Substitutions in a minibinder against a DUF5643 domain-containing protein

The target is a DUF5643 domain-containing protein from Clostridium, and the binder is a minibinder of 64 residues.

Target sequence: MGNDSVTLNSLSIAPFDMIFSLTYKKDKWNDYEVSIYDENGEELNLSDSSIDEENKTENIIFKAPSNESKSIRIIINKPILEKGETITDSEGQCETSYEELGKELIFDEIINIK

Starting binder sequence: MRRRRRFRYRIEPIDDNVYVIEEILNEDGEPATRRELRLAAAFLANVLGYDVRLSGDRIYVYPP

This is the structural model for those sequences.
Amino acid sequence: MGNDSVTLNSLSIAPFDMIFSLTYKKDKWNDYEVSIYDENGEELNLSDSSIDEENKTENIIFKAPSNESKSIRIIINKPILEKGETITDSEGQCETSYEELGKELIFDEIINIK
Amino acid sequence: MRRRRRFRYRIEPIDDNVYVIEEILNEDGEPATRRELRLAAAFLANVLGYDVRLSGDRIYVYPP
Repeated sequence: MGNDSVTLNSLSIAPFDMIFSLTYKKDKWNDYEVSIYDENGEELNLSDSSIDEENKTENIIFKAPSNESKSIRIIINKPILEKGETITDSEGQCETSYEELGKELIFDEIINIK
Repeated sequence: MRRRRRFRYRIEPIDDNVYVIEEILNEDGEPATRRELRLAAAFLANVLGYDVRLSGDRIYVYPP
């Protein structure tokens, strides 16, 4: 098991944004899904991300928790994907389908922020 | 739970063995979200074995 690993570099919280940075150590493209929840279990929406493929680093931008929040829950999953099919419609546009068979839990922790 | 994923797109060769995937739409026919673009790129790279680069709303593909 343990073919992949991920390093949690940092978490920076500003008034409206929260930036989560991670580094992954596999030689394939980063497929980890990061979700962050506030104390009420409500998801803090992901708004953007950027990947530095050379350094295997991703910075992910989420909505910041409220000023009253004392903790957040960070969940990282790895989707398990299977090949589907590709078709070209009569308009010349392609459609690719594939299967997401499930997710492997990588990380699930509550992090104190105050 | 198993979930079928789909994306629609236009693909063009831009150099020898280099393709660009653009105008990427999700299952609802709307521009793919950042999460959906990342998942599509991961599929192309990790399942189909391409070298890929996600830049903005485009995916560049380098078949093996």

The structures described here are computed models, and whether each change strengthens, weakens or preserves binding is also a computed judgement, not a measurement.

Q: Trial 1 takes the starting design as the parent sequence. I would appreciate it if you could let me know whether the combined substitution R2Q, Y9F, L39H and A41K tends to improve or spoil binding to the target.

A: It is predicted to spoil it, by a wide margin, so the parent sequence stays. In the parent, R2, in the loop before strand 1, forms salt bridges with the target's E82 and E99. Y9, on strand 1, pairs through its backbone with target C94 and hydrogen-bonds to T96. On helix 1, L39 rests against target P79, L81 and Y98, and A41 against W29. The variant's model settles on no trustworthy placement, so its new contacts cannot be read. Putting polar histidine where leucine met a largely greasy patch may contribute, but four changes came together.

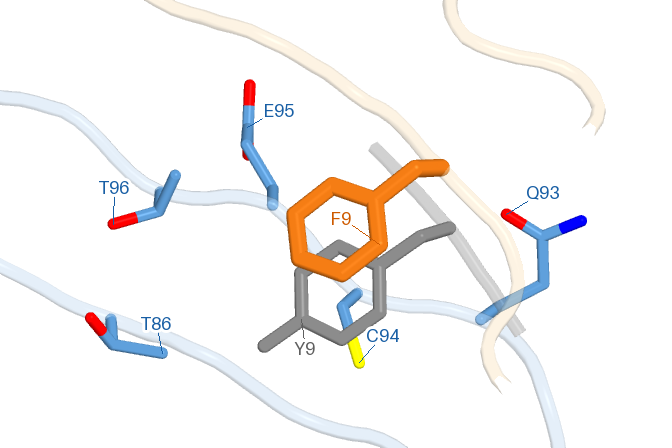
Y9F, with the old side chain in gray, the new one in orange and the target's T86, Q93, C94, E95 and T96 in blue. Each close-up shows one of several predicted models, with close polar atoms joined by dashes; the text goes by what most predictions agree on, which may be fewer bonds.

Q: In trial 2, say we engineered R2Y and N46F into the binder. Gain, loss, or no real change in binding?

A: A predicted loss, and the parent sequence is kept. Y2 still touches target L101 but gives up the salt bridges to E82 and E99. N46, on helix 1, hydrogen-bonds to target D31 and to the backbone of W29; F46 only lies against K28 and W29. Both substitutions swap a charged or polar side chain for an aromatic one, which may suit these polar surroundings less well. The trial cannot say which matters more.

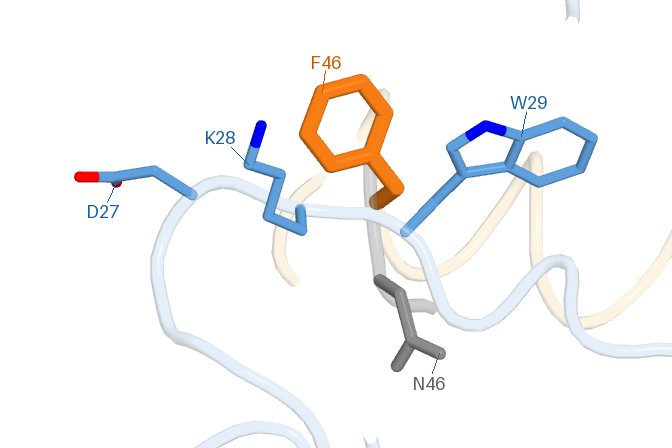
N46F, with the old binder laid onto the new pose, beside the target's D27, K28 and W29.

Q: In trial 3, had the designers chosen R34Y, R35K, F43Y and L48E, all on helix 1, would the binder have held onto the target more firmly?

A: Yes, more firmly, according to the prediction, and this variant becomes the parent sequence. R34 had a salt bridge with target D48; Y34 instead hydrogen-bonds to S49 and its backbone, and also touches L46, S47 and D48. K35 keeps the salt bridge to E43 and hydrogen-bonds to S35. Y43 keeps the contacts F43 had with K83, T96 and Y98, and adds a hydrogen bond to the backbone of G84. E48 gains a salt bridge with K83, a sensible match of opposite charges. The four arrive together, so none can claim the gain alone.

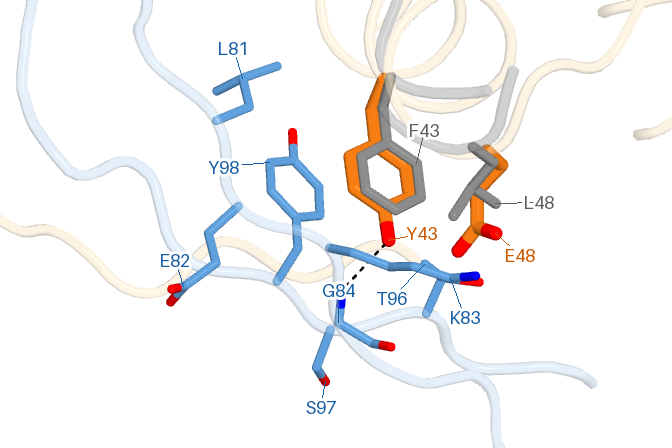
F43Y and L48E beside the target's L81, E82, K83, G84, T96, S97 and Y98.

Q: For trial 4, tell me whether R2N and R8S together affect how the binder binds the target.

A: They don't appear to: predicted binding is about the same, and the parent sequence stays. N2 loses the salt bridges to target E82 and E99 but still touches L101. S8, on strand 1, loses a salt bridge with E95 but stays in contact with it. Meanwhile, binder I11 gains backbone pairing with target G92. That may offset the lost charge pairs, or those pairs may count for little; the contacts do not settle it.

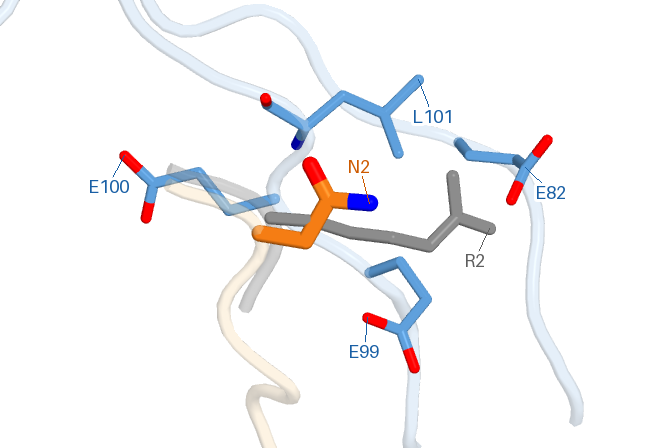
R2N beside the target's E82, E99, E100 and L101.

Q: In trial 5, say whether Y43F and E48L hurt or help the binder's binding to the target.

A: They hurt, by prediction, and the parent sequence is unchanged. Both return helix 1 positions to their starting residues. F43 still touches target K83, T96 and Y98 but loses L81 and the hydrogen bond to the backbone of G84. L48 still touches K83 but has no charge with which to form the salt bridge that E48 makes. The pair looks worth keeping, though neither half is tested alone.

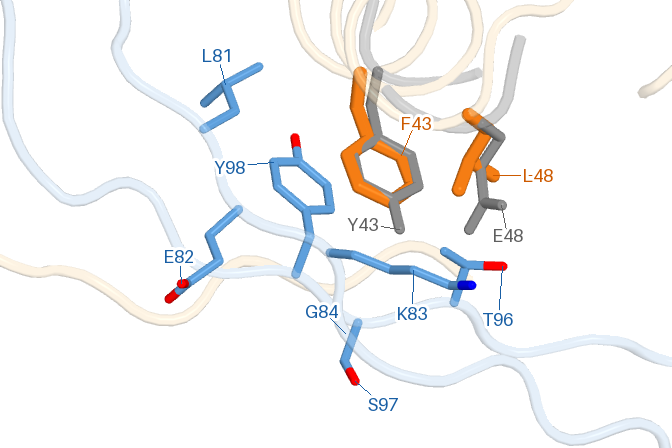
Y43F and E48L beside the target's L81, E82, K83, G84, T96, S97 and Y98.

Q: In trial 6, do Y9M and E48L improve complementarity at the interface with the target?

A: No, binding is predicted to worsen greatly, and the parent sequence stays. M9 keeps the backbone pairing and packing with target C94, but loses the hydrogen bond to T96 and a backbone hydrogen bond to Q93. L48 again gives up the salt bridge with K83. Methionine has no hydroxyl to replace tyrosine's, which may explain part of the drop. The share due to each substitution remains open.

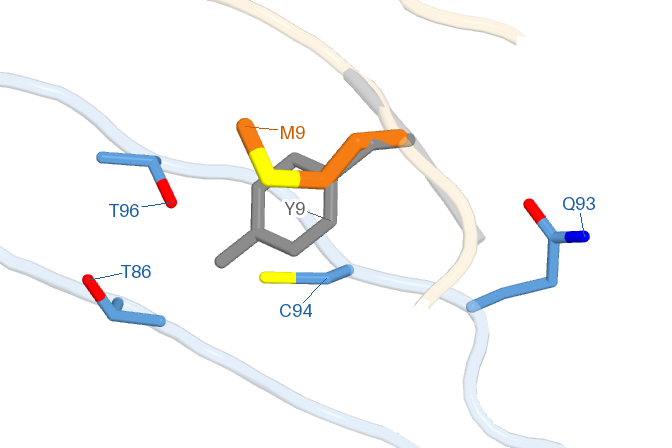
Y9M beside the target's T86, Q93, C94 and T96.

Q: For trial 7, I would appreciate it if you could let me know whether Y34L with N46W tends to improve or spoil binding to the target.

A: It is predicted to spoil it, so the parent sequence carries on. L34 keeps its contacts with target L46 and D48 but loses S47 and both hydrogen bonds at S49, which a leucine side chain cannot make. W46 still hydrogen-bonds to the backbone of W29 and reaches K26, K28 and D31, but the hydrogen bond to D31 is gone. Either change could be costly; the trial does not separate them.

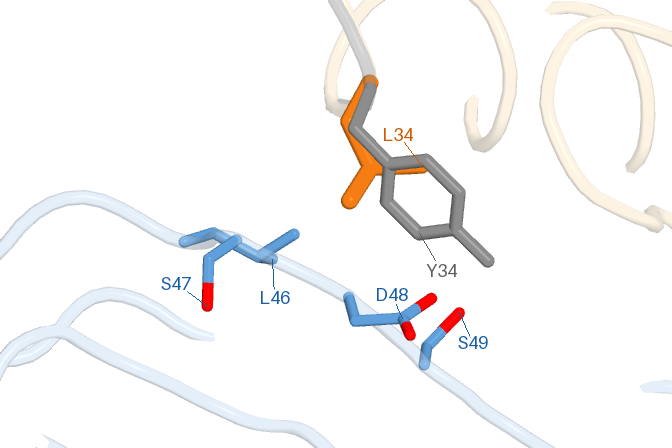
Y34L beside the target's L46, S47, D48 and S49.

Q: In trial 8, say we engineered Y9F, T33S, L39A and Y43F into the binder. Gain, loss, or no real change in binding?

A: A large predicted loss, leaving the parent sequence in place. F9 keeps its pairing with target C94 but not the hydrogen bond to T96. F43 loses the one to the backbone of G84. A39 no longer reaches P79 or L81 and only grazes Y98, plausibly because alanine is too small. Residue 33, in a loop, has no steady target contact before or after. The damage cannot be divided among the four.

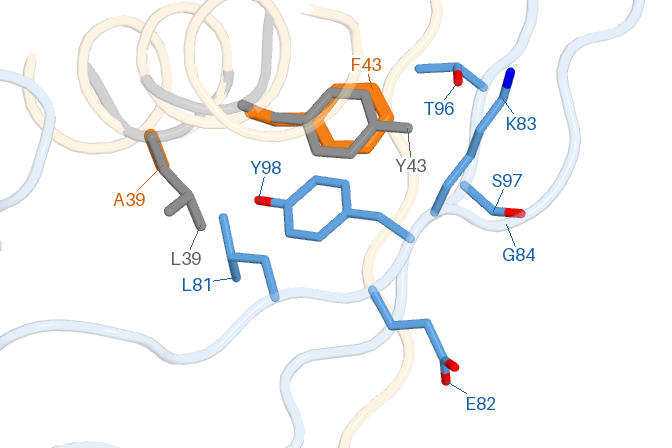
Y43F and L39A beside the target's L81, E82, K83, G84, T96, S97 and Y98.

Q: In trial 9, had the designers chosen L39M and V52S, would the binder have held onto the target more firmly?

A: No, less firmly, the prediction says, and the parent sequence remains. M39 touches the same target residues as L39, P79 and L81. V52, on strand 3, merely grazes W29, whereas S52 gains hydrogen bonding to N30. Elsewhere, R8 loses its salt bridge with E95 and N46 its hydrogen bond to the backbone of W29. The contacts at the two edited positions do not explain the drop.

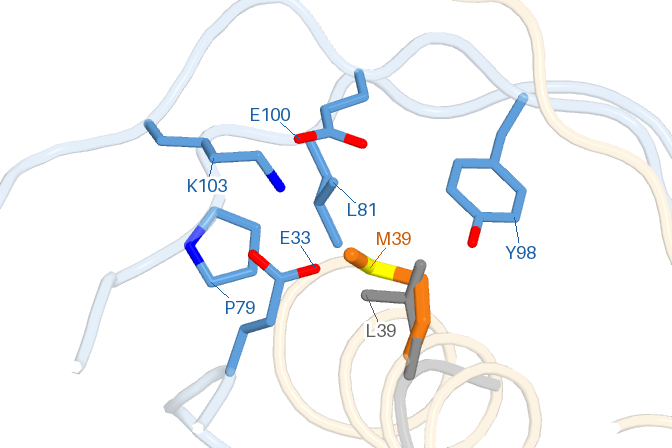
L39M beside the target's E33, P79, L81, Y98, E100 and K103.

Q: For trial 10, tell me whether Y9L and Y34R affect how the binder binds the target.

A: They seem to: binding is predicted to weaken greatly, and the parent sequence is kept. L9 loses both the backbone pairing with target C94 and the hydrogen bond to T96, which its greasy side chain cannot form. R34, the starting residue, recovers a salt bridge with D48 and hydrogen-bonds to the backbone of S47, but loses the contacts with S49. The two effects remain entangled.

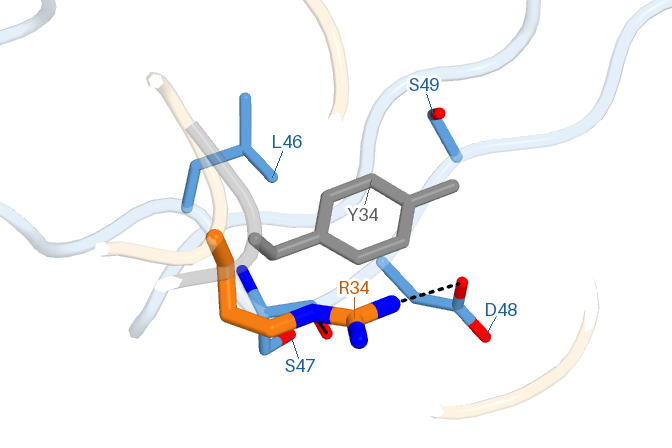
Y34R beside the target's L46, S47, D48 and S49.

Q: In trial 11, say whether R6S, E23G, E36D and N46Q hurt or help the binder's binding to the target.

A: Neither: predicted binding is about the same, and the parent sequence stays. S6, on strand 1, still touches target S97. Residue 23, in a loop, goes from grazing Q93 to no steady contact, and residue 36, on helix 1, has none either way. Q46 loses the hydrogen bonds to D31 and the backbone of W29 but still rests on D31. Glutamine remains polar, which may be why this set is tolerated.

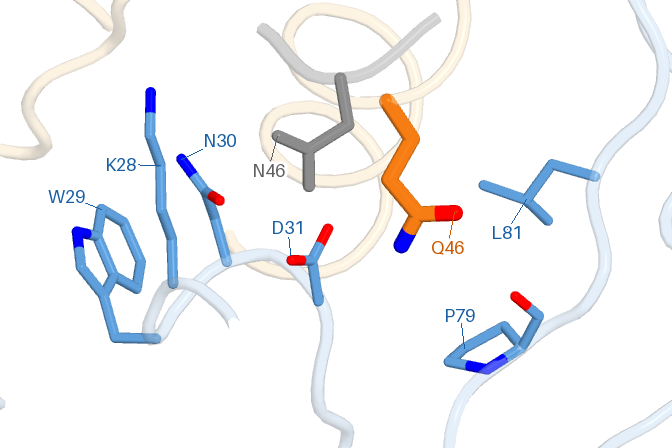
N46Q beside the target's K28, W29, N30, D31, P79 and L81.

Q: In trial 12, do Y9W and R10G improve complementarity at the interface with the target?

A: No, binding is predicted to worsen, and the parent sequence holds. W9 keeps the pairing with target C94 and the hydrogen bond to T96, losing only the backbone hydrogen bond to Q93. Residue 10, also on strand 1, grazes the target before and after. Tryptophan's extra bulk may fit less comfortably, but the contacts give no clear explanation.

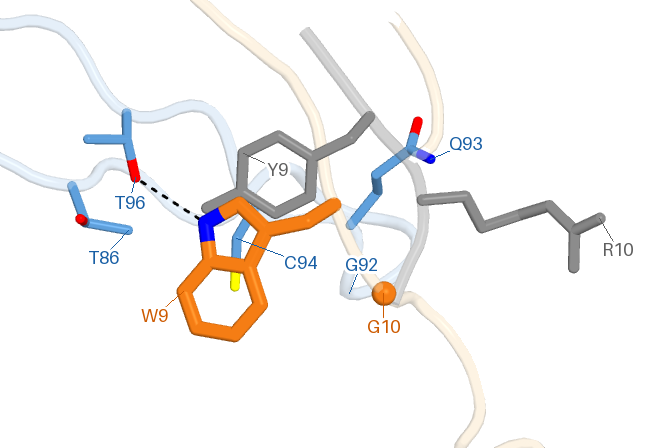
Y9W and R10G beside the target's T86, G92, Q93, C94 and T96.

Q: For trial 13, I would appreciate it if you could let me know whether R2F, R4Y, R6L and K35L together tend to improve or spoil binding to the target.

A: They are predicted to spoil it badly, so the parent sequence stays. F2 loses the salt bridges to target E82 and E99, Y4 loses another to E99, and L35 loses the one to E43 along with the hydrogen bond to S35. L6 keeps S97 and adds contact with E95. Removing four positive charges from a binder that faces several glutamates is a likely cause, though no single position can be blamed.

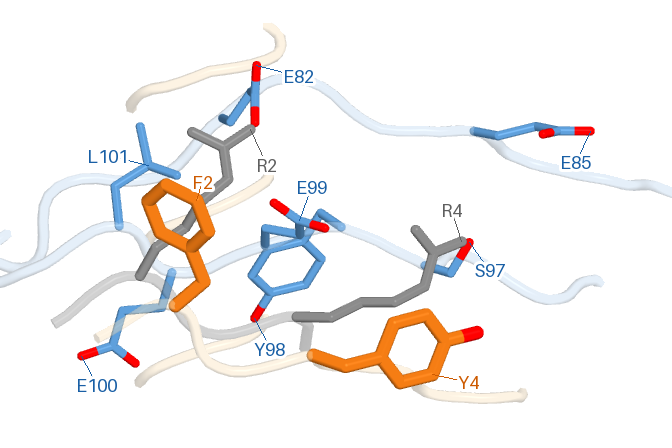
R2F and R4Y beside the target's E82, E85, S97, Y98, E99, E100 and L101.

Q: In trial 14, say we engineered R5E, R38K, V47I and E48H into the binder. Gain, loss, or no real change in binding?

A: A large predicted loss; the parent sequence is unchanged. In the parent, R5, on strand 1, has a salt bridge with target E100. On helix 1, R38 has one with E58 and a hydrogen bond to the backbone of Y32, V47 rests on L81 and K83, and E48 pairs with K83. The variant's model gives no reliable placement, so the new contacts are unknown. R5E would set a negative charge near E100, a plausible source of repulsion.

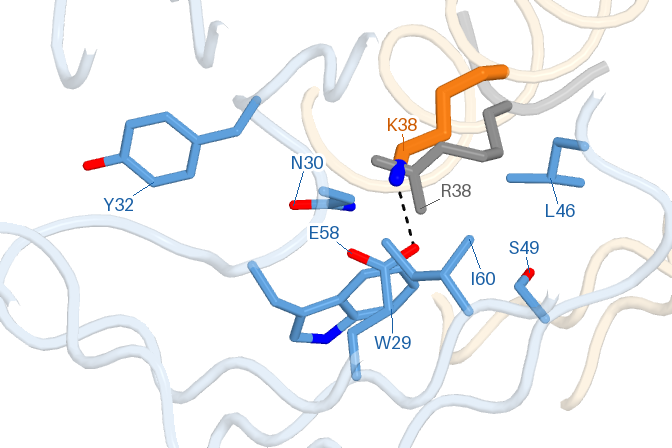
R38K beside the target's W29, N30, Y32, L46, S49, E58 and I60.

Q: In trial 15, had the designers chosen M1Q and N46R, would the binder have held onto the target more firmly?

A: Yes, more firmly, by prediction, and this variant becomes the new parent sequence. Residue 1, in the loop before strand 1, grazes target E100, L101 and G102 before and after. N46 hydrogen-bonds to D31 and the backbone of W29; R46 forms a salt bridge with D31, hydrogen-bonds to the backbone of P79, and touches K78 and L81. A long, positive side chain suits acidic D31, apparently despite the like charge of K78 nearby. The contacts point to position 46, but M1Q is not tested separately.

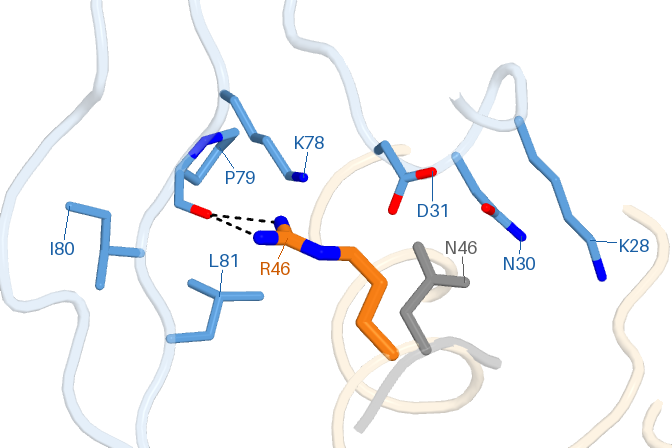
N46R beside the target's K28, N30, D31, K78, P79, I80 and L81.

Q: For trial 16, tell me whether R2F, L39F, A41T and Y43F affect how the binder binds the target.

A: They seem to: binding is predicted to weaken greatly, and the parent sequence stays. F2 loses the salt bridges to target E82 and E99. F39 keeps L81 but loses P79, and T41 loses even the slight touch A41 had with W29. F43, lacking a hydroxyl, cannot make the hydrogen bond to the backbone of G84, which may be part of the cost. The four are not separated.

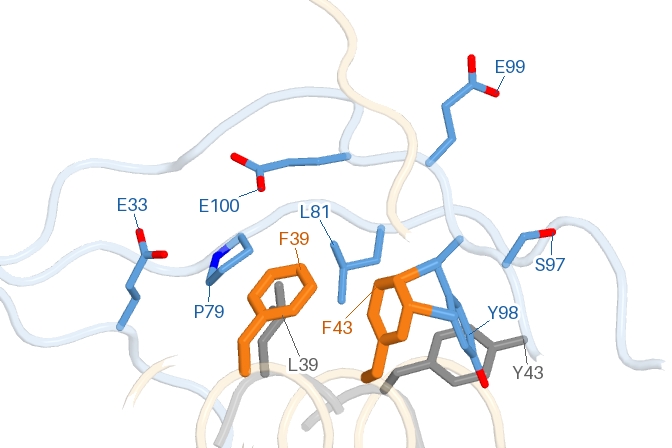
Y43F and L39F beside the target's E33, P79, L81, S97, Y98, E99 and E100.

Q: In trial 17, say whether R2P, E23D, Y34L and R46L hurt or help the binder's binding to the target.

A: They hurt, by prediction, and the parent sequence is retained. P2 loses the salt bridges to target E82 and E99, and L34 the hydrogen bonds at S49. L46 still touches D31 and P79, but an uncharged leucine cannot keep the salt bridge to D31, a likely contributor. Residue 23 has no steady contact either way. The loss belongs to the set as a whole.

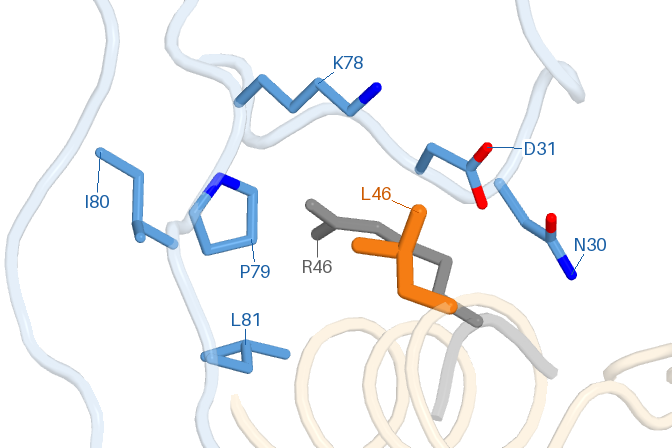
R46L beside the target's N30, D31, K78, P79, I80 and L81.

Q: In trial 18, do R2Y, Y9H, I11S and R53H improve complementarity at the interface with the target?

A: No, binding is predicted to worsen, and the parent sequence stands. Y2 hydrogen-bonds to target E99 but loses the salt bridges there and at E82. H9 keeps the listed contacts of Y9 with C94 and T96. S11, on strand 1, grazes C94 but no longer G92. R53, on strand 3, has a salt bridge with E53; H53 has no steady contact, perhaps because histidine is less reliably charged than arginine. No one change explains the result.

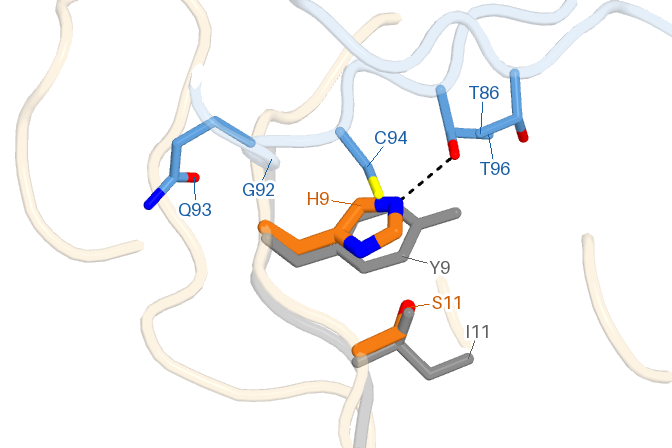
Y9H and I11S beside the target's T86, G92, Q93, C94 and T96.

The overall best is therefore the variant from trial 15, which carries R34Y, R35K, F43Y and L48E from trial 3 plus M1Q and N46R. It is predicted to bind far better than the starting design.

Final binder sequence: QRRRRRFRYRIEPIDDNVYVIEEILNEDGEPATYKELRLAAAYLARVEGYDVRLSGDRIYVYPP

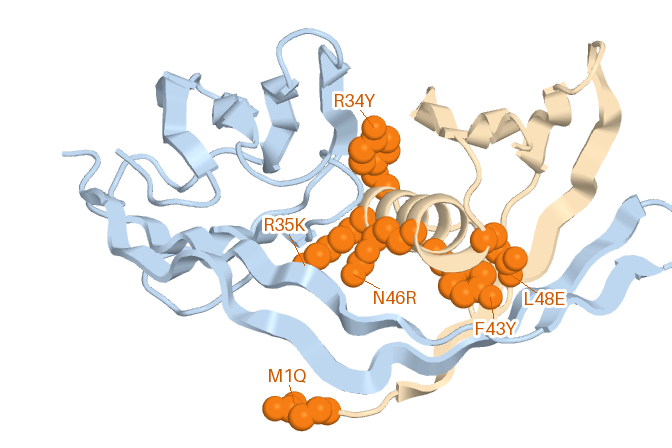
The whole final complex, with the target in pale blue, the binder in pale orange and the side chains that differ from the start as orange spheres.

What does this target want from a binder? The predictions favor a first strand whose backbone pairs with the target's C94, T96, Y98 and E100, and a first helix carrying well-matched polar and charged side chains. On the strand, tyrosine is favored at position 9: F, M, L, W and H all appear in weaker sets, and the sets that lose the hydrogen bond to T96 fall furthest. Companion changes keep this from being proof.

On the helix, position 34 favors tyrosine, which reaches S49; leucine and arginine both appear in weaker sets. Position 43 favors tyrosine over phenylalanine, and position 48 favors glutamate, opposite K83. Position 46 favors arginine, near D31; glutamine is tolerated in its set, while F, W and L come with losses. Position 39 is best left as leucine, since H, A, M and F all sit in losing sets.

Positive side chains at 5, 35 and 38 face target glutamates and are sensible to keep, though each was changed only alongside others. Position 2 is more forgiving: asparagine is tolerated with R8S, while aromatic residues, proline and glutamine appear only in weaker sets. What to avoid, then, is placing greasy side chains where polar partners wait, stripping several positive charges at once, or setting a negative charge beside the target's glutamates.